# Substitutions in a minibinder against a Pseudomonas inclusion body protein

The target is an inclusion body protein from Pseudomonas.

Target sequence: MSTDTSAPDTAVAHLLLIVDAESLLARYPQPSPAADTPTAIEPGFIFTLGGVHQPQAGDEAWNLRASIGQAFHLRGRTIALRAEHSVLIYRIALTGNDVLSPPELQVKPAQNIPTLDLENLDQPIAGTADDHFWRFTHLTPGVETFGISFMLVDTECQVLGYFQREIEVTVTEAGAP

Starting binder sequence: MTREEFLEKYEKLAKKYNVSPDIFENILGYDLPLLTDEKDLDYLIEIIDNYLEKHSEKYKIKQ

Backbone model:
């Protein structure tokens, strides 16, 4: 049975955690060098995309409408993407129960990524990179809190620091007003 | 907004701040096709505008 032939791909909700890496590194110039003790960060450096946009100012949260069993794929990104930085989420801890399944890291085989041919700059060449995201599903409506731990990494794959933020996730049944 | 409207506004922002439009290539190439709620695109434009207001100087097109 292929999962590609069912409605789940068109029903999969995609979430982005977008990080303003430059502002974050300026605010925390000596972030934790250890993944098990990440630097807890203040609000204002991350942005949550996906789900239903709430009109509340300044809150870093996801508001999701989902049928029971609907899947979510969560990815981390920086804003400036030729940028000096990448965001890698390495841990998601739940503090609630039974609203969402425990997030599991998924790695998909190499995806085609166009890049520049350095000998012919006006032509692309195919590159590849694995896709990775955190997958979880809707179990019951309610509120969860995600403790999201991520690292910022430079273009030479050196870790610049480990960070953590708690993000509230509210899940309501699909079709509810 | 629609994806087409988003791309038009994004190009206007790049001109406003005098930056190359390809500095957001991963969002535009990877992530934008995944965002299906048009209000996410409204929010993403705000995020990009605010980011460029704070940080665009290092991305300015030379000349």
């Amino acid at each position: 049975m292929s999962t590609d032939t069912s409605a789940p791909d068109t029903a999969v909700a995609h979430l982005l955690l977008i990080v303003d890496a430059e502002s974050l590194l300026a605010r925390y110039p000596q972030p934790s060098p250890a993944a098990d003790t990440p630097t807890a960060i203040e609000p204002g450096f991350i942005f949550t995309l996906g789900g239903v946009h709430q009109p509340q100012a300044g809150d870093e949260a996801w508001n999701l409408r989902a049928s029971i069993g609907q899947a979510f794929h969560l990815r981390g990104r920086t804003i400036a993407l030729r940028a000096e930085h990448s965001v890698l989420i390495y841990r998601i801890a739940l503090t609630g129960n039974d609203v969402l399944s425990p997030p599991e890291l998924q790695v998909k085989p190499a995806q085609n990524i166009p890049t520049l041919d350095l000998e012919n700059l006006d032509q692309p060449i195919a590159g590849t990179a694995d896709d990775h995201f955190w997958r979880f599903t809707h179990l019951t409506p309610g509120v969860e809190t995600f403790g999201i731990s991520f690292m910022l990494v430079d273009t030479e794959c050196q870790v610049l620091g480990y960070f953590q933020r708690e993000i509230e996730v509210t899940v309501t049944e699909a079709g509810a007003p | 907004m629609t994806r087409e409207e988003f791309l038009e506004k994004y190009e206007k922002l790049a001109k406003k701040y005098n930056v190359s439009p390809d500095i957001f290539e991963n969002i535009l190439g990877y992530d934008l096709p995944l965002l299906t709620d048009e209000k996410d695109l409204d929010y993403l434009i705000e995020i990009i505008d605010n980011y460029l207001e704070k940080h665009s100087e290092k991305y300015k097109i030379k000349q």

All structures and effects described here were computed, not measured, and may not reflect real binding.

## Asp22 to Glu and Leu34 to Phe

In silico, changing binder Asp22 to Glu and Leu34 to Phe left affinity about where it started. Both positions lie in helix 2. Asp22 had formed a salt bridge with target Arg82, whereas the longer Glu found no stable partner. Phe34 rested against target His14, as Leu had. The starting sequence remained the best design so far.

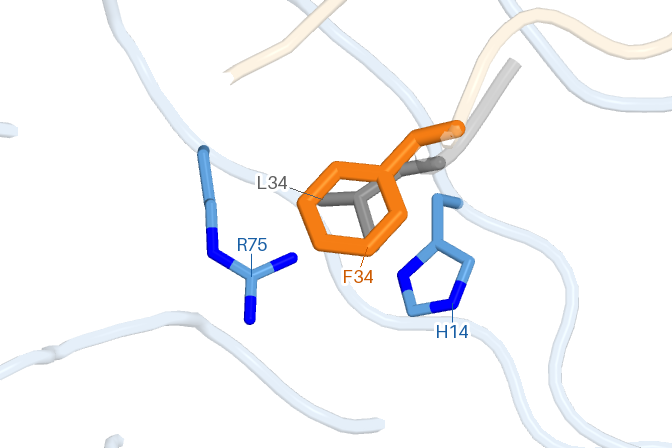
Leu34 to Phe is shown near target His14 and Arg75, with the old side chain gray, the new one orange and target residues blue. Only one of the repeated predictions is pictured each time, with dashes for its possible hydrogen bonds; only those that persist from model to model count as bonds in the text.

## Asp31 to Ile

After substitution of Asp31 to Ile in helix 2, the binder was predicted to hold the target far more tightly. Asp31 had formed a salt bridge with target Arg77 while lying against Leu16. Ile gave up the bridge, stayed in contact with both residues and also reached target Ile18.

Burying a carboxylate beside hydrocarbon means stripping away its water, so a nonpolar side chain probably suited this patch better. Nearby, binder Asn26 and Tyr30 gained hydrogen bonds to target Ala80 and Arg77, respectively, although Ile23 lost its backbone bond to target Leu81. This mutant became the best design so far.

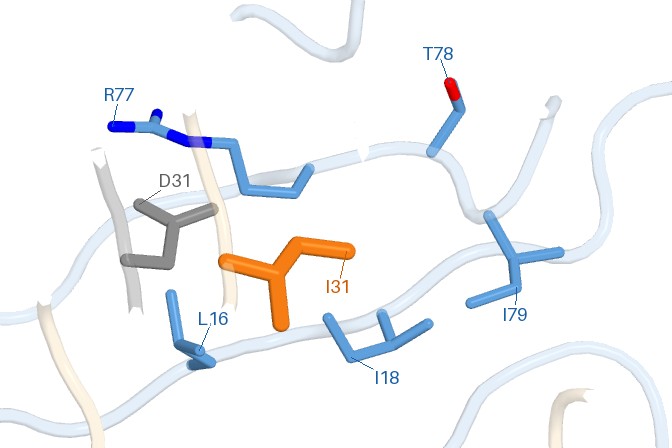
Asp31 to Ile is shown with target Leu16, Ile18, Arg77, Thr78 and Ile79.

## Leu34 to Phe and Tyr51 to Trp

With Leu34 to Phe and Tyr51 to Trp, binding was expected to stay level with the best design so far. Phe34 touched the same target residues as Leu: His14, Leu16 and Arg75. In helix 3, Trp51 kept the hydrogen bond to target Glu22 and added one to Asp20, but no longer touched Ala80. Binder Lys58 also lost its salt bridge to target Glu22. Gains and losses may have balanced, and neither substitution was kept.

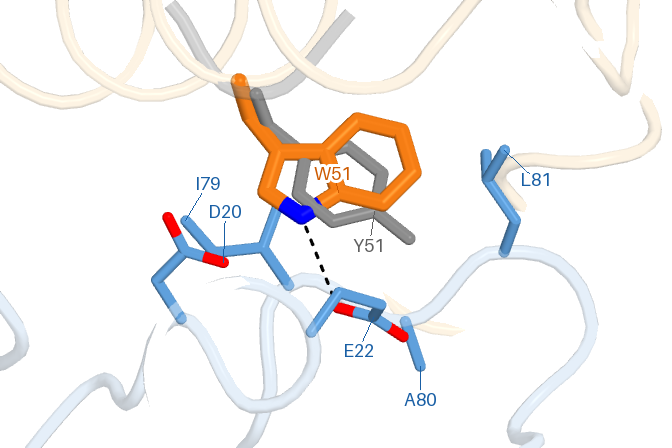
Tyr51 to Trp is shown with target Asp20, Glu22, Ile79, Ala80 and Leu81.

## Tyr59 to Ala

The Tyr59 to Ala substitution in helix 3 hurt predicted binding severely. Tyr59 had lain against target Leu81 and Glu84, hydrogen bonding to the backbone of the former and the side chain of the latter. Ala made only a backbone hydrogen bond to target Arg82. A methyl group offers neither a broad surface nor a polar tip, which probably explained the loss. Tyr59 was retained.

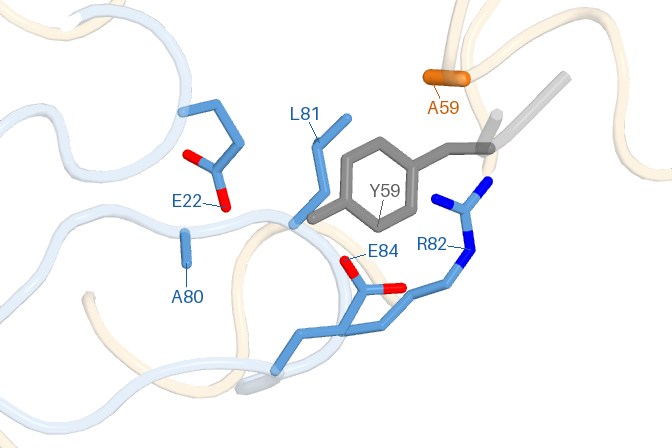
Tyr59 to Ala is shown with target Glu22, Ala80, Leu81, Arg82 and Glu84.

## Asp22 to Glu

Modeling suggested that the binder retained its affinity upon substitution of Asp22 to Glu alone. The salt bridge to target Arg82 again disappeared, with no lasting contact in its place. That bridge therefore seemed to contribute little, as is common for ion pairs that compete with water. The best design so far kept Asp22.

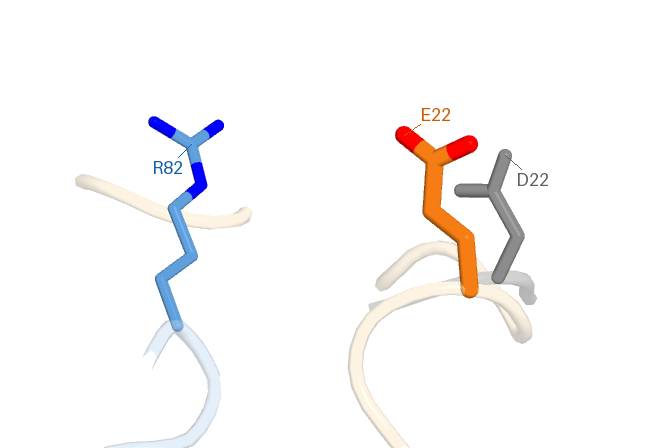
Asp22 to Glu is shown with target Arg82.

## Tyr59 to Leu

Judged against the best design so far, the Tyr59 to Leu mutant had a looser predicted hold. Leu preserved the packing against target Leu81, but lost the hydrogen bonds and the contact with Glu84. The salt bridge from binder Lys58 to target Glu22 also went. The penalty was smaller than with Ala, suggesting that nonpolar bulk did part of the job of Tyr and that its ring and hydroxyl did the rest. The mutant was dropped.

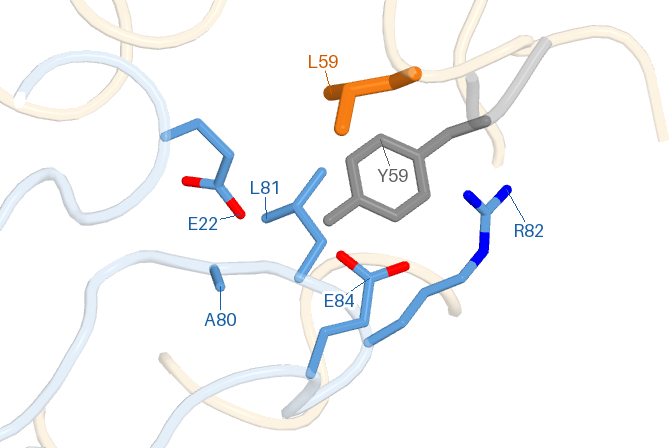
Tyr59 to Leu is shown with target Glu22, Ala80, Leu81, Arg82 and Glu84.

## Ile23 to Asp and Leu34 to Tyr

In silico, Ile23 to Asp together with Leu34 to Tyr raised affinity. Ile23, in helix 2, had touched target Leu81 and Arg82. Asp stayed against Leu81 and formed a salt bridge with Arg82, matching that residue's positive charge. Tyr34 covered target His14, Leu16 and Arg75, just as Leu had.

In helix 3, Tyr43 gained contact with target Phe47, Lys54 a hydrogen bond to target Ser23, and Lys58 a salt bridge to target Glu84. Neither substitution was tested alone, so the credit could not be divided. Both were carried forward in the new best design so far.

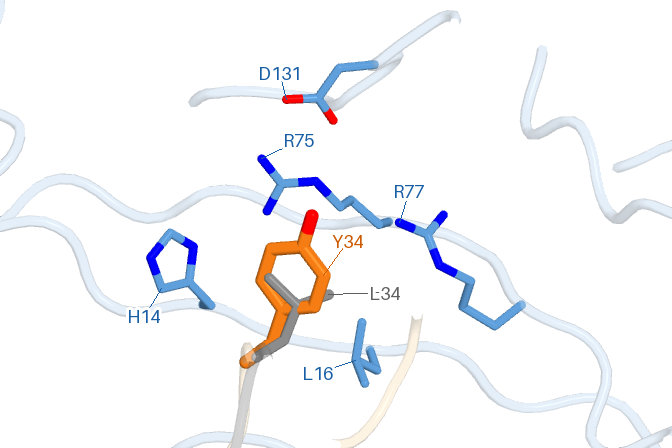
Leu34 to Tyr is shown with target His14, Leu16, Arg75, Arg77 and Asp131.

## Tyr43 to Lys and Ile47 to Val

After Tyr43 to Lys and Ile47 to Val, both in helix 3, the modeled binder held on about as tightly as the best design so far. Lys43 left target Phe47 but still touched Leu49, and it formed hydrogen bonds to target Thr48 and the backbone of target Asp59. The shorter Val47 kept target Phe47 and Ile79 but no longer reached Leu49. New polar contacts may have offset the lost packing. The pair was not adopted.

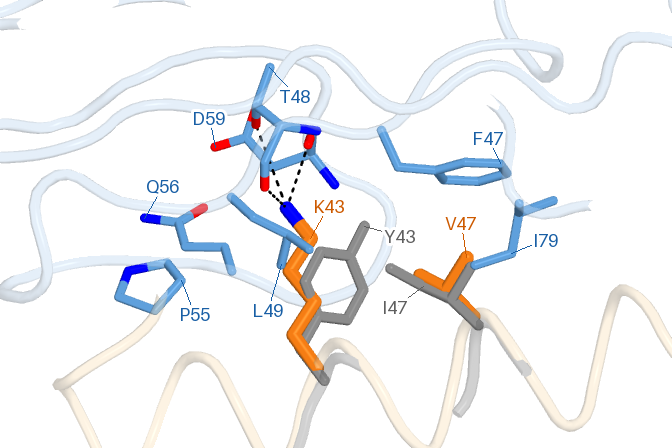
Tyr43 to Lys and Ile47 to Val are shown with target Phe47, Thr48, Leu49, Pro55, Gln56, Asp59 and Ile79.

## Ile27 to Met and Tyr34 to Ile

For the mutant combining Ile27 to Met and Tyr34 to Ile, binding was expected to decrease. Met27, in helix 2, kept the contact with target Ile79 and extended to Leu81. Ile34 stayed on target Leu16 and Arg75 but traded His14 for Arg77. Binder Asn26 lost its hydrogen bonds to the backbone of target Thr78 and Ala80. Either substitution could have disturbed how helix 2 sat, and both were discarded.

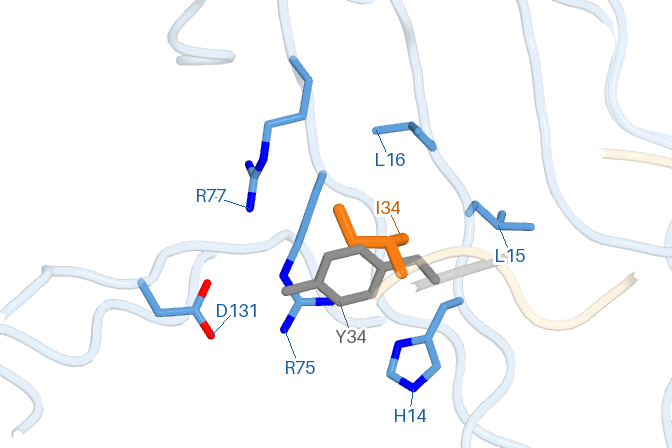
Tyr34 to Ile is shown with target His14, Leu15, Leu16, Arg75, Arg77 and Asp131.

## Ile31 to Leu

The Ile31 to Leu substitution was neutral for predicted binding. Leu contacted target Leu16, Ile18 and Arg77, like its isomer. This supported the inference that the site favored a medium-sized nonpolar side chain, with little regard for where it branched. Ile31 stayed.

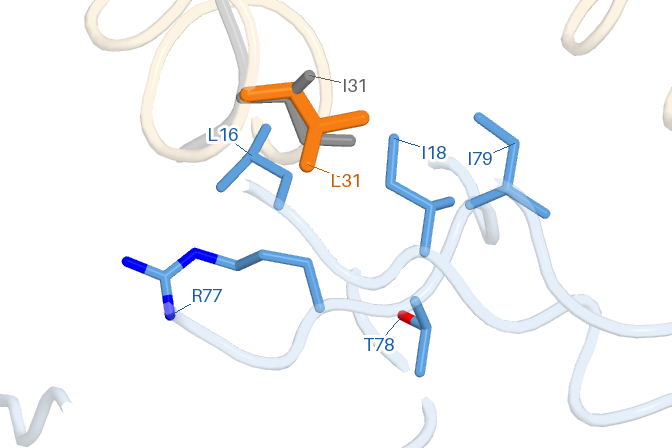
Ile31 to Leu is shown with target Leu16, Ile18, Arg77, Thr78 and Ile79.

## Asn26 to Glu and Asp40 to Tyr

Modeling suggested that the binder lost affinity upon Asn26 to Glu and Asp40 to Tyr. From helix 2, Asn26 had hydrogen bonded to the backbone of target Thr78, Ala80 and Leu81, while Glu made no persistent contact. An amide side chain can donate hydrogen bonds to backbone carbonyls, which a charged carboxylate cannot.

In helix 3, Tyr40 preserved the contacts of Asp with target Leu49 and Gly50, adding packing against Pro55 and a hydrogen bond to the His53 backbone. The loss at position 26 was thus the likelier cause, though it was not isolated. Neither substitution was kept.

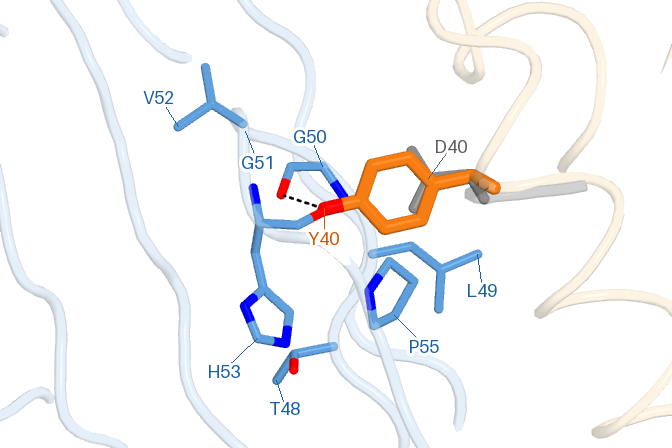
Asp40 to Tyr is shown with target Thr48, Leu49, Gly50, Gly51, Val52, His53 and Pro55.

## Ile31 to Leu and Leu35 to Phe

Compared with the best design so far, the mutant with Ile31 to Leu and Leu35 to Phe had a far looser predicted hold. Phe35, in the loop between helices 2 and 3, touched target Leu16 and Leu49 as Leu had. However, Leu31 did not reach target Ile18, and binder Asn26 lost its hydrogen bonds to the target backbone.

Since Ile31 to Leu alone had been neutral, the result pointed to Phe35, by itself or in combination with Leu31. The larger ring may have pushed helix 2 out of position. The mutant was set aside.

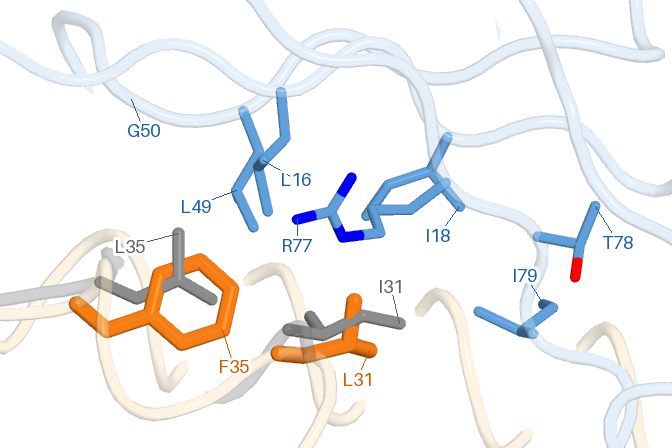
Ile31 to Leu and Leu35 to Phe are shown with target Leu16, Ile18, Leu49, Gly50, Arg77, Thr78 and Ile79.

## Ile48 to Asp

In silico, Ile48 to Asp lowered affinity. Both side chains only grazed target Ile79, so the contacts did not explain the result. Asp is a poor helix former and is costly to bury, so it may have unsettled helix 3 or the binder's core. Ile48 was retained.

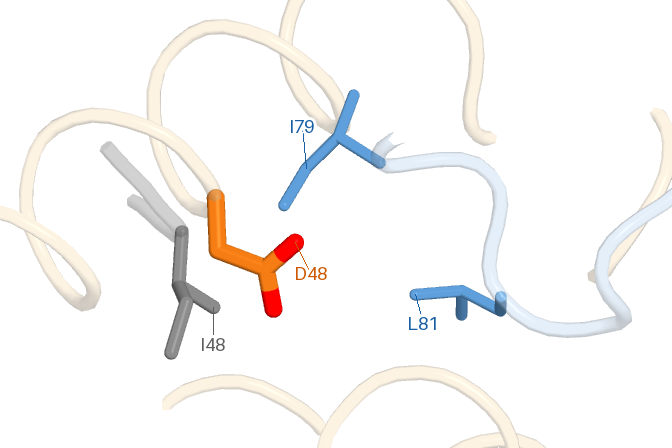
Ile48 to Asp is shown with target Ile79 and Leu81.

## Glu25 to Gln and His55 to Tyr

After Glu25 to Gln and His55 to Tyr, the binder was predicted to hold on about as tightly as before. Position 25, in helix 2, had only marginal contact with target Leu81 in either form. In helix 3, Tyr55 lay against target Glu22 and hydrogen bonded to Ser23, as His had, and added a bond to the Ser23 backbone. Binder Tyr51 lost contact with target Asp20. Either polar ring seemed adequate at position 55, and the best design so far was unchanged.

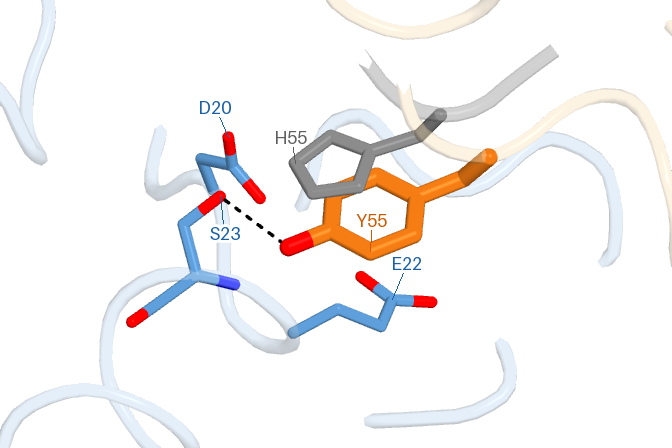
His55 to Tyr is shown with target Asp20, Glu22 and Ser23.

## Leu52 to Val

With Leu52 to Val in helix 3, binding was expected to decrease. Val still touched target Leu81, and binder Glu25 and Tyr51 even gained contacts with that residue, so the contacts gave no clear cause. Val is shorter than Leu and less favorable in a helix, and it may have packed less snugly. Leu52 stayed.

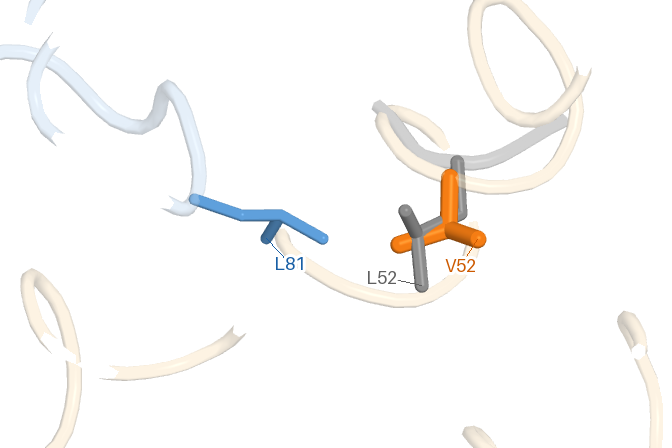
Leu52 to Val is shown with target Leu81.

## Tyr34 to Phe and Lys54 to Arg

Together, Tyr34 to Phe and Lys54 to Arg were neutral for predicted binding. Phe34 kept the contacts with target His14, Leu16 and Arg75. Lys54, in helix 3, had formed a salt bridge with target Asp20 and a hydrogen bond to Ser23, whereas Arg merely brushed Ser23. Unless opposing effects canceled, neither the Tyr34 hydroxyl nor these Lys54 bonds mattered much. The pair was not carried forward.

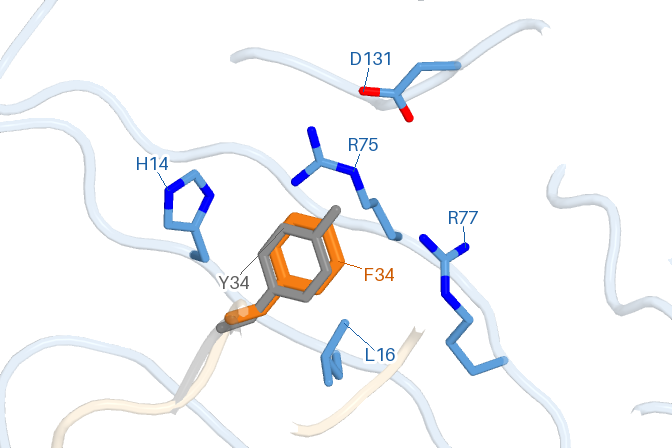
Tyr34 to Phe is shown with target His14, Leu16, Arg75, Arg77 and Asp131.

## The final design

The best design overall carried Ile23 to Asp, Asp31 to Ile and Leu34 to Tyr. It was predicted to bind far better than the starting design, and its interface was modeled with confidence.

Final binder sequence: MTREEFLEKYEKLAKKYNVSPDDFENILGYILPYLTDEKDLDYLIEIIDNYLEKHSEKYKIKQ

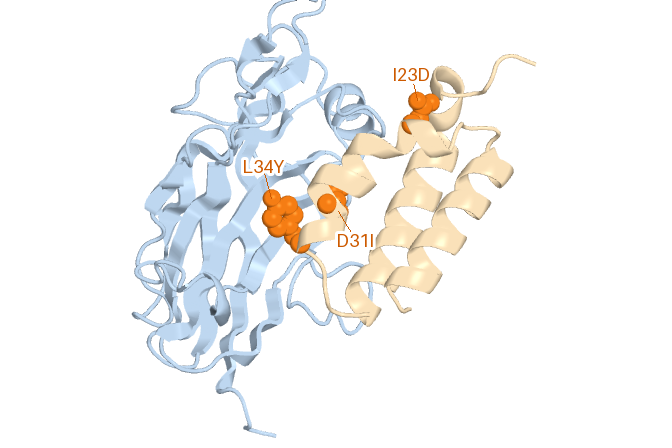
The final complex is shown with the target pale blue, the binder pale orange and the side chains that differ from the start as orange spheres.

## What this target wants from a binder

The predictions favored nonpolar side chains over the target strands bearing Leu16, Ile18, Phe47 and Leu49. Binder position 31 did best with Ile or Leu, even at the cost of a salt bridge, and binder Leu35, Tyr43, Leu44 and Ile47 extended this packing. Position 34 accommodated Leu, Phe or Tyr.

Along the target loop from Ile79 to Glu84, the predictions favored packing combined with hydrogen bonds. Binder Tyr59 supplied both, Leu52 lay against target Leu81, and Asn26 bonded to the target backbone, with some of those bonds missing in several weaker mutants. Binder Asp23, facing target Arg82, was favored in combination with Tyr34. Near target Asp20, Glu22 and Ser23, polar rings suited binder positions 51 and 55, while the salt bridges from binder Asp22 and Lys54 appeared dispensable.

The predictions argued against Asp at binder positions 31 and 48, Ala or Leu at 59, and Val at 52. On the less direct evidence of paired substitutions, they also disfavored Phe at 35, Glu at 26, and Met27 combined with Ile34.